# Substitutions in a nanobody against a GIY-YIG domain-containing protein

The target is a GIY-YIG domain-containing protein from Bacteroidota.

Target sequence: MEFIVYILFSESKNKFYIGYTSNLQERIIRHNQKSKGFTGNVKDWKVVYTQKHETKELAHKRELQIKSWKSRIKIKQLISKED

Starting nanobody, numbered sequentially along the chain: EVQLVESGGGVVQPGGSLRLSCAASGFTFRHYYMHWVRQAPGKGPEWVSSILARDGVTLYADSVKGRFTISRDNSKNTLYLQMNSLRPEDTALYYCARTLGITLEILLNGGGFDYSSQGTLVTVSS

Modelled complex:
Amino acid sequence: MEFIVYILFSESKNKFYIGYTSNLQERIIRHNQKSKGFTGNVKDWKVVYTQKHETKELAHKRELQIKSWKSRIKIKQLISKED
Amino acid sequence: EVQLVESGGGVVQPGGSLRLSCAASGFTFRHYYMHWVRQAPGKGPEWVSSILARDGVTLYADSVKGRFTISRDNSKNTLYLQMNSLRPEDTALYYCARTLGITLEILLNGGGFDYSSQGTLVTVSS
């Protein structure tokens, strides 16, 4: 079973969201549904980055690492696919 | 100039298989999410499958899960769709498309792409 760290971007909110999931397709739909959590009330969330991990623990660690940057610049660099 | 050129369409009997290819040029292929979309006669576009850029995460419409396989070869700038166990309702114009992300418009309506190809006809009939 694989776990996927993902980044969403909303143009209307000009905001990023970082999460992980074992079912990306279902999660995209839920993020664009009304009224729950950080991504609620916004229907234009777009997946702009993904990274596979072998375990939930590795995905969670990566999620926390990306969140710890607190930097739009570093997030944009990650998304732009610089090696 | 951006180009997406598909091939591999044709006529096949129910239960048969086809492999579609989509050759890309004019852009950095490995950076784009790639999609297959189909449009049956008299119907609107239907999203079929997507493959994400970095790690090859794949998504499928429920109607094709277990029968179709999306893949890509970044060294050849080519997207593929292996279609097995074909049914008459799979008859459609199939085209490929690119984006820099996955949106609900793509998944629900088969639209909102940066660029789309012209399409190749797949006919499933006896």

Every structure and outcome here is computed, and none comes from a measurement.

## Ala53Leu and Leu59Val

How would Ala53Leu and Leu59Val, in and beside the binder's CDR2 loop, change the interaction with the target?

Prediction: They would weaken it. Binder Leu59 rests against target Gln25, while Ala53 has no lasting contact. The mutant cannot be placed reliably on the target. Valine may be too short to reach Gln25, or leucine may crowd the loop. The starting design remains the incumbent, the best design so far and the parent of each new mutant.

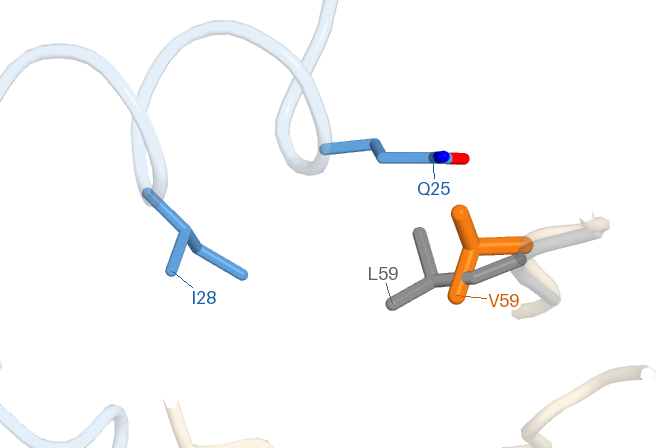
Leu59Val is overlaid on the earlier pose near target Gln25 and Ile28, with the old side chain gray, the new one orange and target residues blue. These views use one predicted model apiece and draw its polar contacts as dashes; the text follows the consensus of the predictions, so the two can differ.

## Leu52Gln and Leu107Phe

Do Leu52Gln and Leu107Phe help or harm binding?

Prediction: They harm it. Binder Leu52 lies against Thr50 in a target strand, and Leu107, in CDR3, meets Ile28 in a target helix. No dependable pose emerges for the mutant. A rigid ring may fit poorly against Ile28, but the glutamine could equally be responsible.

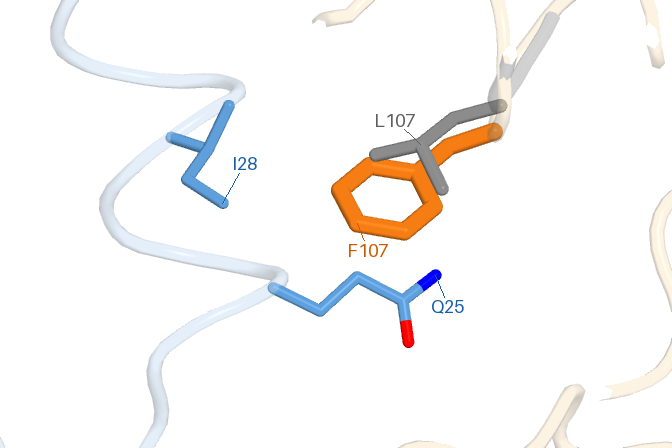
Leu107Phe is shown with target Gln25 and Ile28.

## Arg54Glu and Gly56Trp

If Arg54Glu and Gly56Trp were the only differences from the incumbent, would binding remain the same?

Prediction: No, it would decrease. Binder Arg54 leans on target Tyr49 and hydrogen-bonds to the backbone of target Ile79, while Gly56 grazes target Lys52. The mutant's placement is uncertain. Either reversing a charge or replacing a flexible glycine with a large ring could unsettle CDR2.

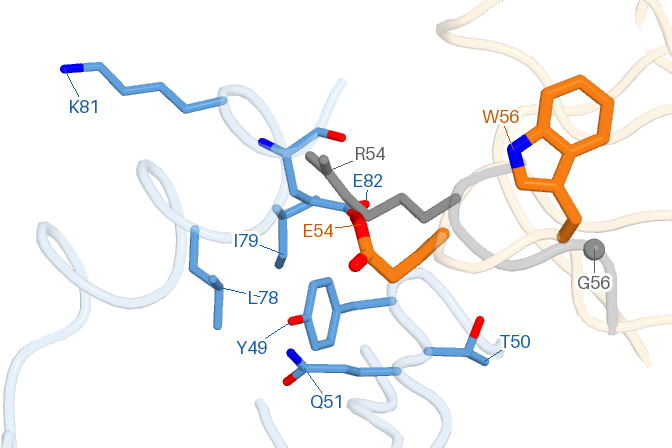
Arg54Glu and Gly56Trp appear with target residues including Tyr49, Ile79 and Glu82.

## Asp55Leu and Gly56Tyr

What would Asp55Leu and Gly56Tyr do to the interaction?

Prediction: They would weaken it. Binder Asp55 sits against target Gln51 and Lys52, hydrogen-bonding with Lys52 through both its own backbone and the target's. The mutant finds no convincing pose. Leucine's side chain cannot hydrogen-bond, and tyrosine may resist a turn that glycine allows.

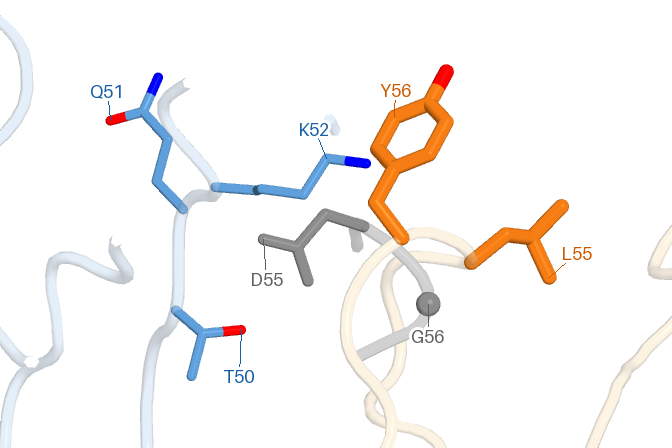
Asp55Leu and Gly56Tyr are drawn beside target Thr50, Gln51 and Lys52.

## Tyr33Gly and Ile102Ser

Plainly put, do Tyr33Gly and Ile102Ser help or harm?

Prediction: They harm binding. Binder Tyr33, in CDR1, hydrogen-bonds to the backbone of target Val48 and Tyr49. Ile102, in CDR3, nestles against target Ile28 and Val47 and pairs backbone to backbone with Val47. With both side chains cut down, no reliable complex is modelled. Lost hydrophobic surface is a plausible cause, though neither substitution is tested alone.

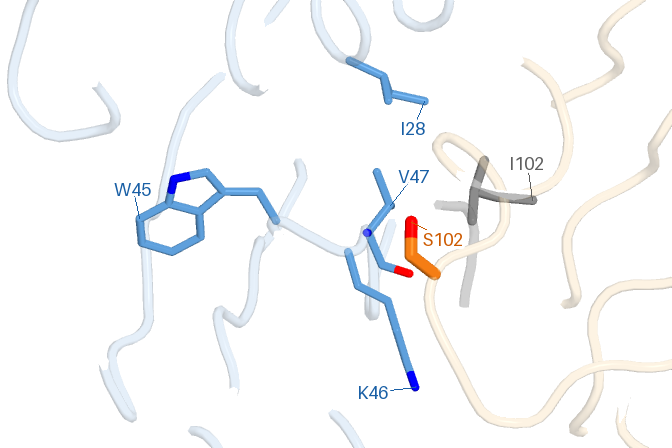
Ile102Ser is overlaid on the earlier pose near target Ile28, Trp45, Lys46 and Val47.

## Tyr33Leu and Leu100His

With only Tyr33Leu and Leu100His changed, would binding stay the same?

Prediction: Yes, roughly. Binder Leu33 gives up tyrosine's hydrogen bonds and only brushes target Val47. In CDR3, His100 stays at the fringe of target Val47 and Val48, much as leucine does. The tyrosine's bonds therefore seem dispensable, at least in this pairing. The incumbent stays.

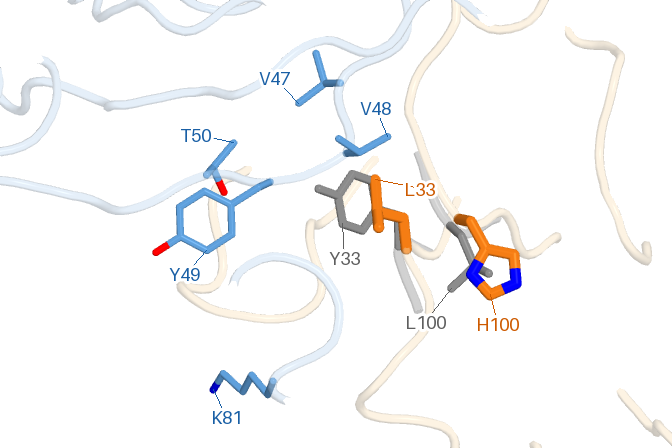
Tyr33Leu and Leu100His are shown with target residues including Val47, Val48 and Tyr49.

## Arg54Asn and Asp55Ser

How would Arg54Asn and Asp55Ser alter the interaction?

Prediction: They likely wouldn't change it. Binder Asn54 only skims target Tyr49, Ile79, Lys81 and Asp83. Ser55 trades target Gln51 and Lys52 for packing and a hydrogen bond with target Thr50, and binder Tyr33 gains contact with target Val48. The gains may offset the losses, and neither substitution is kept.

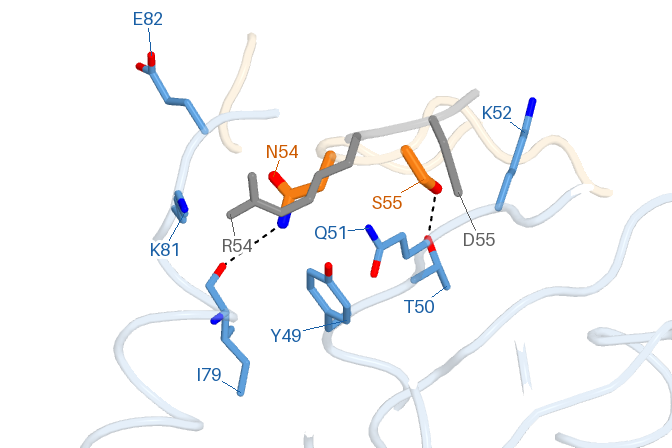
Arg54Asn and Asp55Ser appear with target residues including Tyr49, Thr50, Lys52 and Ile79.

## Arg54Glu

Does Arg54Glu on its own help or harm binding?

Prediction: It harms it. The binder loses the arginine that reaches target Tyr49 and Ile79, and its position on the target becomes doubtful. Since neutral asparagine is tolerated alongside Ser55, the likelier problem is the negative charge, brought near the target's acidic tail of Glu82 and Asp83.

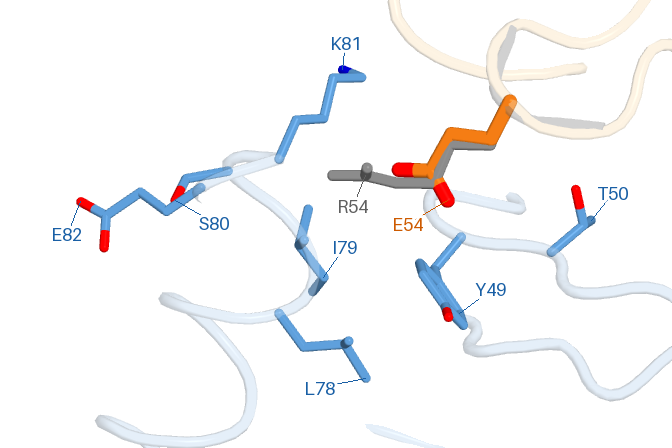
Arg54Glu is overlaid on the earlier pose among target residues including Tyr49, Ile79 and Glu82.

## His31Arg and Asp55Ser

If His31Arg and Asp55Ser were the only differences, would binding remain the same?

Prediction: No, it would increase. Binder His31, in CDR1, has no steady partner, whereas the longer, positively charged Arg31 lies against target Glu82 and forms a salt bridge with it. Ser55 again moves its contacts from target Gln51 and Lys52 to Thr50. The salt bridge is an appealing explanation, but the gain belongs to the pair. Both substitutions enter the new incumbent.

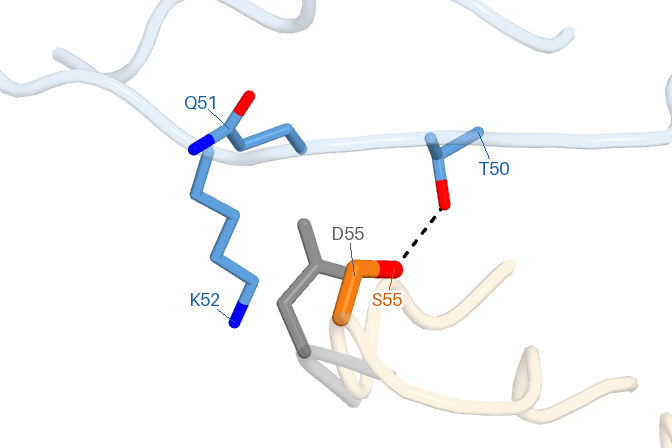
Asp55Ser is drawn beside target Thr50, Gln51 and Lys52.

## Tyr33His and Leu52Asn

How would Tyr33His and Leu52Asn change the interaction?

Prediction: They would weaken it greatly. Binder Tyr33 and Leu52 hold adjoining parts of one target strand, the backbone of Val48 and Tyr49 and then Thr50. The mutant has no trustworthy pose. Changing both to compact polar residues may loosen too much of that hold at once.

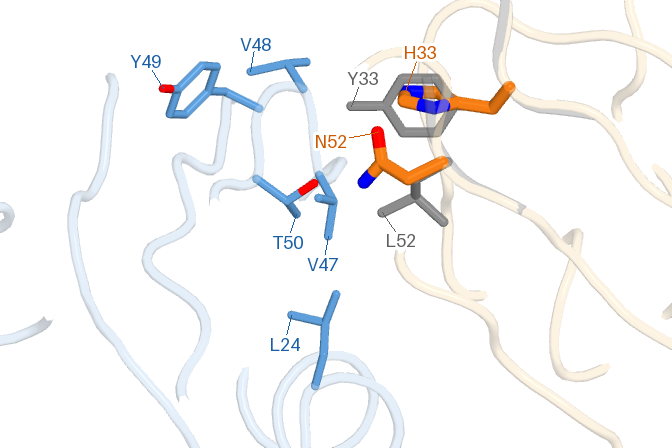
Tyr33His and Leu52Asn are overlaid on the earlier pose near target Leu24 and Val47 through Thr50.

## Leu52Phe and Val57Gln

Are Leu52Phe and Val57Gln a help or a harm to binding?

Prediction: They do severe harm. Binder Leu52 meets target Thr50, and Val57, also in CDR2, fits against target Ile4 and Lys52. How the mutant would sit is unresolved. Phenylalanine may be too bulky beside Thr50, and glutamine may put a polar amide where a small hydrophobic group fits better.

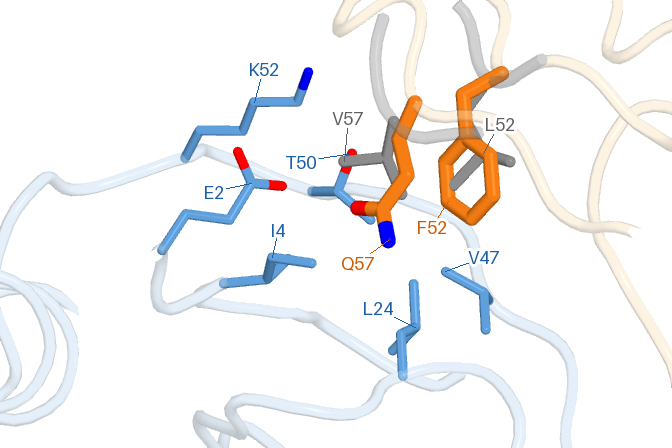
Val57Gln and Leu52Phe are shown with target residues including Ile4, Leu24, Thr50 and Lys52.

## Ser55His and Val57Met

Would binding hold steady if only Ser55His and Val57Met were introduced?

Prediction: No, it would fall sharply. Binder Ser55 hydrogen-bonds to target Thr50, and Val57 touches target Ile4 and Lys52. Both replacements are larger, and no reliable pose results. Space between CDR2 and the target's strands may be limited, even for a hydrophobic residue like methionine.

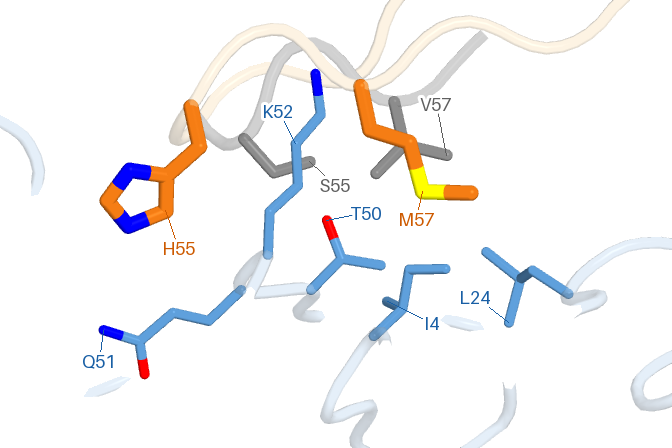
Val57Met and Ser55His appear with target Ile4, Leu24 and Thr50 through Lys52.

## Ser55Asp and Leu100Gln

What effect would Ser55Asp and Leu100Gln have on the interaction?

Prediction: They would weaken it. Binder Asp55 keeps serine's contacts with target Thr50, adds hydrogen bonds with target Gln51 and Lys52, and rests against Lys52. Gln100, like leucine, makes only glancing contact with target Val47 and Val48. The contacts do not explain the decline, which shows that extra hydrogen bonds need not mean a better design.

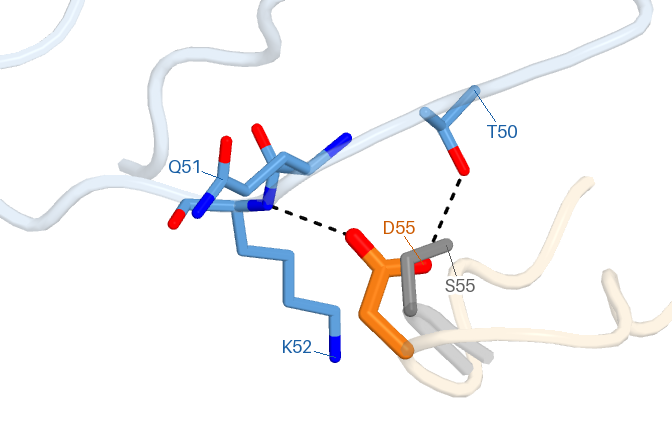
Ser55Asp is shown beside target Thr50, Gln51 and Lys52.

## Leu52Thr and Leu100Phe

Do Leu52Thr and Leu100Phe help or harm binding?

Prediction: Neither, really. Binder Thr52 stays against target Thr50 and adds a hydrogen bond to it, while Phe100 reaches target Ile79. Nearby, the backbone of binder Gly56 gains a hydrogen bond to target Lys52, but Ser55 loses its packing with Thr50. The rearrangement brings no clear advantage, so the incumbent stands.

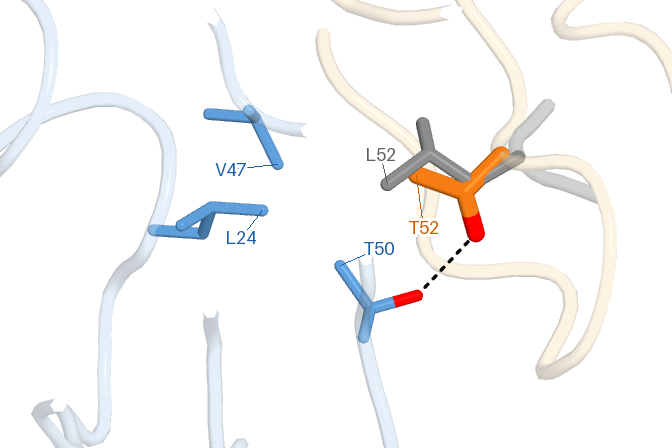
Leu52Thr is drawn with target Leu24, Val47 and Thr50.

## Leu108Glu

If Leu108Glu were the only difference from the incumbent, would binding remain the same?

Prediction: No, it would increase. Neither residue at this CDR3 position makes lasting contact with the target, so direct contacts cannot account for the gain. Glutamate may suit an exposed site better than leucine, or be attracted from a distance by the lysine-rich target. Glu108 joins Arg31 and Ser55 in the incumbent.

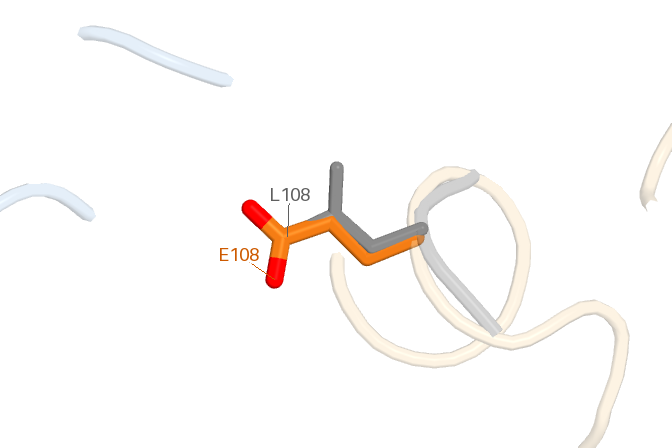
Leu108Glu is shown with no target residue close enough to draw.

## Arg31Tyr and Arg54His

How would Arg31Tyr and Arg54His affect the interaction?

Prediction: They would weaken it. In the current incumbent, binder Arg31 hydrogen-bonds to the backbone of target Ser80. Arg54 bonds to the backbone of target Ile79 and Lys81 and lies against Asp83. In the mutant, Tyr31 merely brushes target Glu82 and Asp83, and His54 has no steady partner. The rings probably lack the flexible reach and charge with which arginine engages backbone carbonyls and an acidic tail.

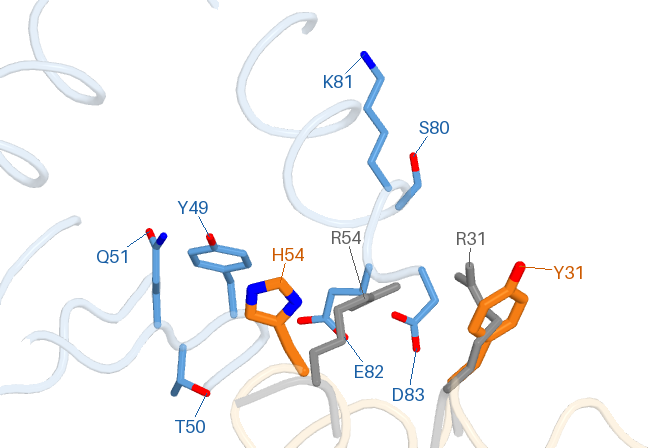
Arg54His and Arg31Tyr appear with target Tyr49 through Gln51 and Ser80 through Asp83.

## Leu52Thr and Ser55Asp

In plain terms, do Leu52Thr and Ser55Asp help or harm?

Prediction: They help binding. Binder Thr52 replaces leucine's packing with a hydrogen bond to target Thr50. Asp55 leaves Thr50 to lie against target Gln51 and Lys52, restoring the backbone-mediated hydrogen bonds with Lys52. The two may divide the strand between them, each with its own partner. Neither brings a gain when paired instead with a substitution at binder position 100, so neither earns the credit alone. Both are carried forward.

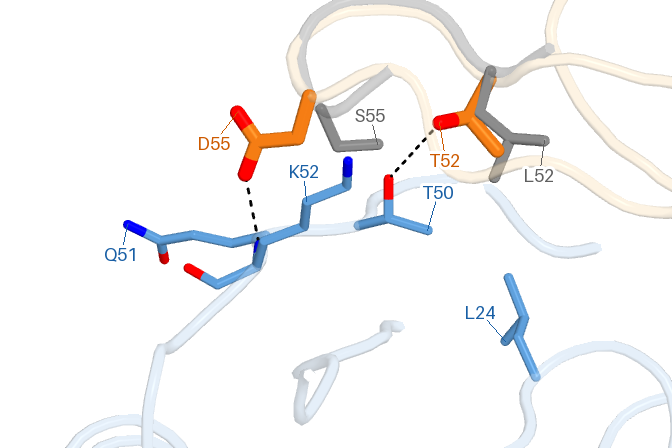
Ser55Asp and Leu52Thr are drawn with target Leu24, Thr50, Gln51 and Lys52.

## Arg30Asn and Asp55Ile

With Arg30Asn and Asp55Ile as the only changes, would binding stay the same?

Prediction: No, it would decrease. Binder Arg30, in CDR1, forms a salt bridge with target Glu82, which the shorter, neutral Asn30 hardly reaches. Ile55 still touches target Lys52 but loses the hydrogen bonds and the contact with Gln51. Either loss of polar interactions could explain the decline.

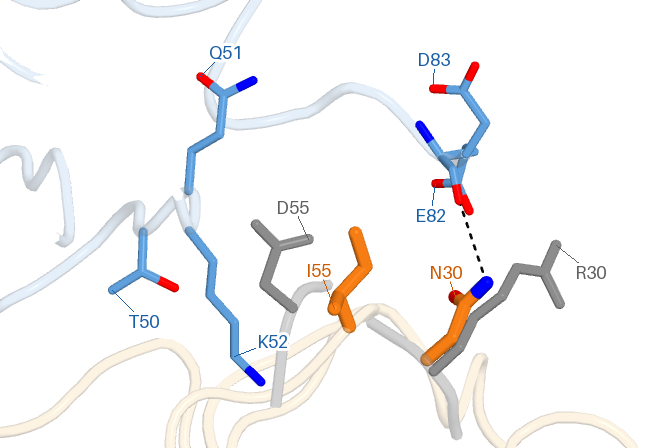
Asp55Ile and Arg30Asn are shown with target Thr50 through Lys52, Glu82 and Asp83.

## Gly101Arg and Leu107Arg

How would Gly101Arg and Leu107Arg, both in CDR3, change the interaction?

Prediction: They would weaken it greatly. Binder Gly101 only grazes target Lys46 and Val47, whereas Arg101 presses against Lys46 and Val48, bringing two positive charges together. Arg107 meets target Gln25 and Ile29 instead of leucine's partner Ile28, and binder Leu104 loses its contact with Ile29. Charge repulsion and disturbed hydrophobic packing probably both contribute. The incumbent is retained.

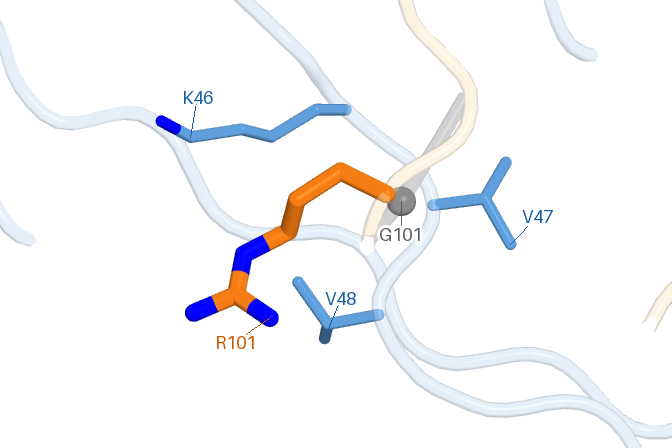
Gly101Arg appears beside target Lys46, Val47 and Val48.

## The resulting design

The best design overall is the incumbent formed by Leu52Thr and Ser55Asp. It differs from the start by His31Arg, Leu52Thr and Leu108Glu, since position 55 is aspartate again. It is predicted to bind far better than the start, and its interface is modelled with confidence.

Final sequence: EVQLVESGGGVVQPGGSLRLSCAASGFTFRRYYMHWVRQAPGKGPEWVSSITARDGVTLYADSVKGRFTISRDNSKNTLYLQMNSLRPEDTALYYCARTLGITLEILENGGGFDYSSQGTLVTVSS

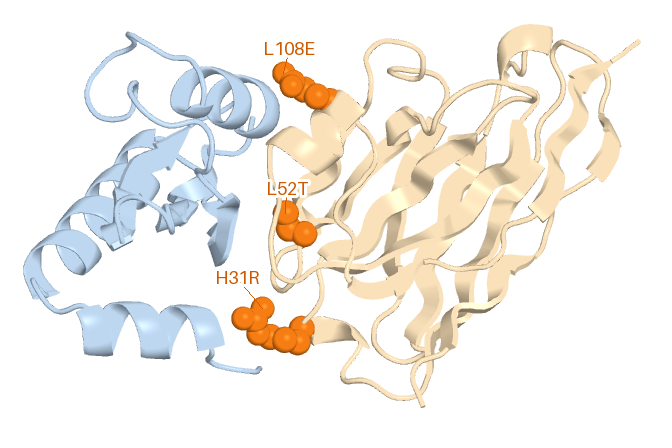
The whole final complex is shown with the target pale blue, the binder pale orange and the side chains that differ from the start as orange spheres.

## What this target wants from a binder

The predictions favor hydrophobic side chains against the target helix that carries Ile28. Binder Ile102 and Leu107 cover Ile28, Leu104 meets Ile29 and Asn32, and Trp47 and Leu59 rest against Gln25, which also bonds to the backbone of binder Tyr60. Compact binder Val57 fits among target Ile4, Leu24 and Lys52.

Along the target strand from Lys46 to Lys52, they favor hydrogen bonding, much of it through backbone. Binder Ile102 pairs with Val47, Tyr33 bonds to Val48 and Tyr49, and the small polar pair Thr52 and Asp55 engages Thr50 and Lys52. There is some latitude, as leucine at binder position 33 and serine at 55 are each tolerated in the pairings tried.

Near the target's acidic C-terminus, they favor arginines at binder positions 30, 31 and 54, which reach Glu82 and the nearby backbone. Away from direct contact, glutamate is preferred to leucine at binder position 108.

The clearest thing to avoid is glutamate at binder position 54, which lowers predicted binding by itself. Paired substitutions also argue, less directly, against bulky residues at binder positions 52 and 55 to 57, against trimming Tyr33 and Ile102 together, and against arginines in CDR3 beside target Lys46 and Ile28.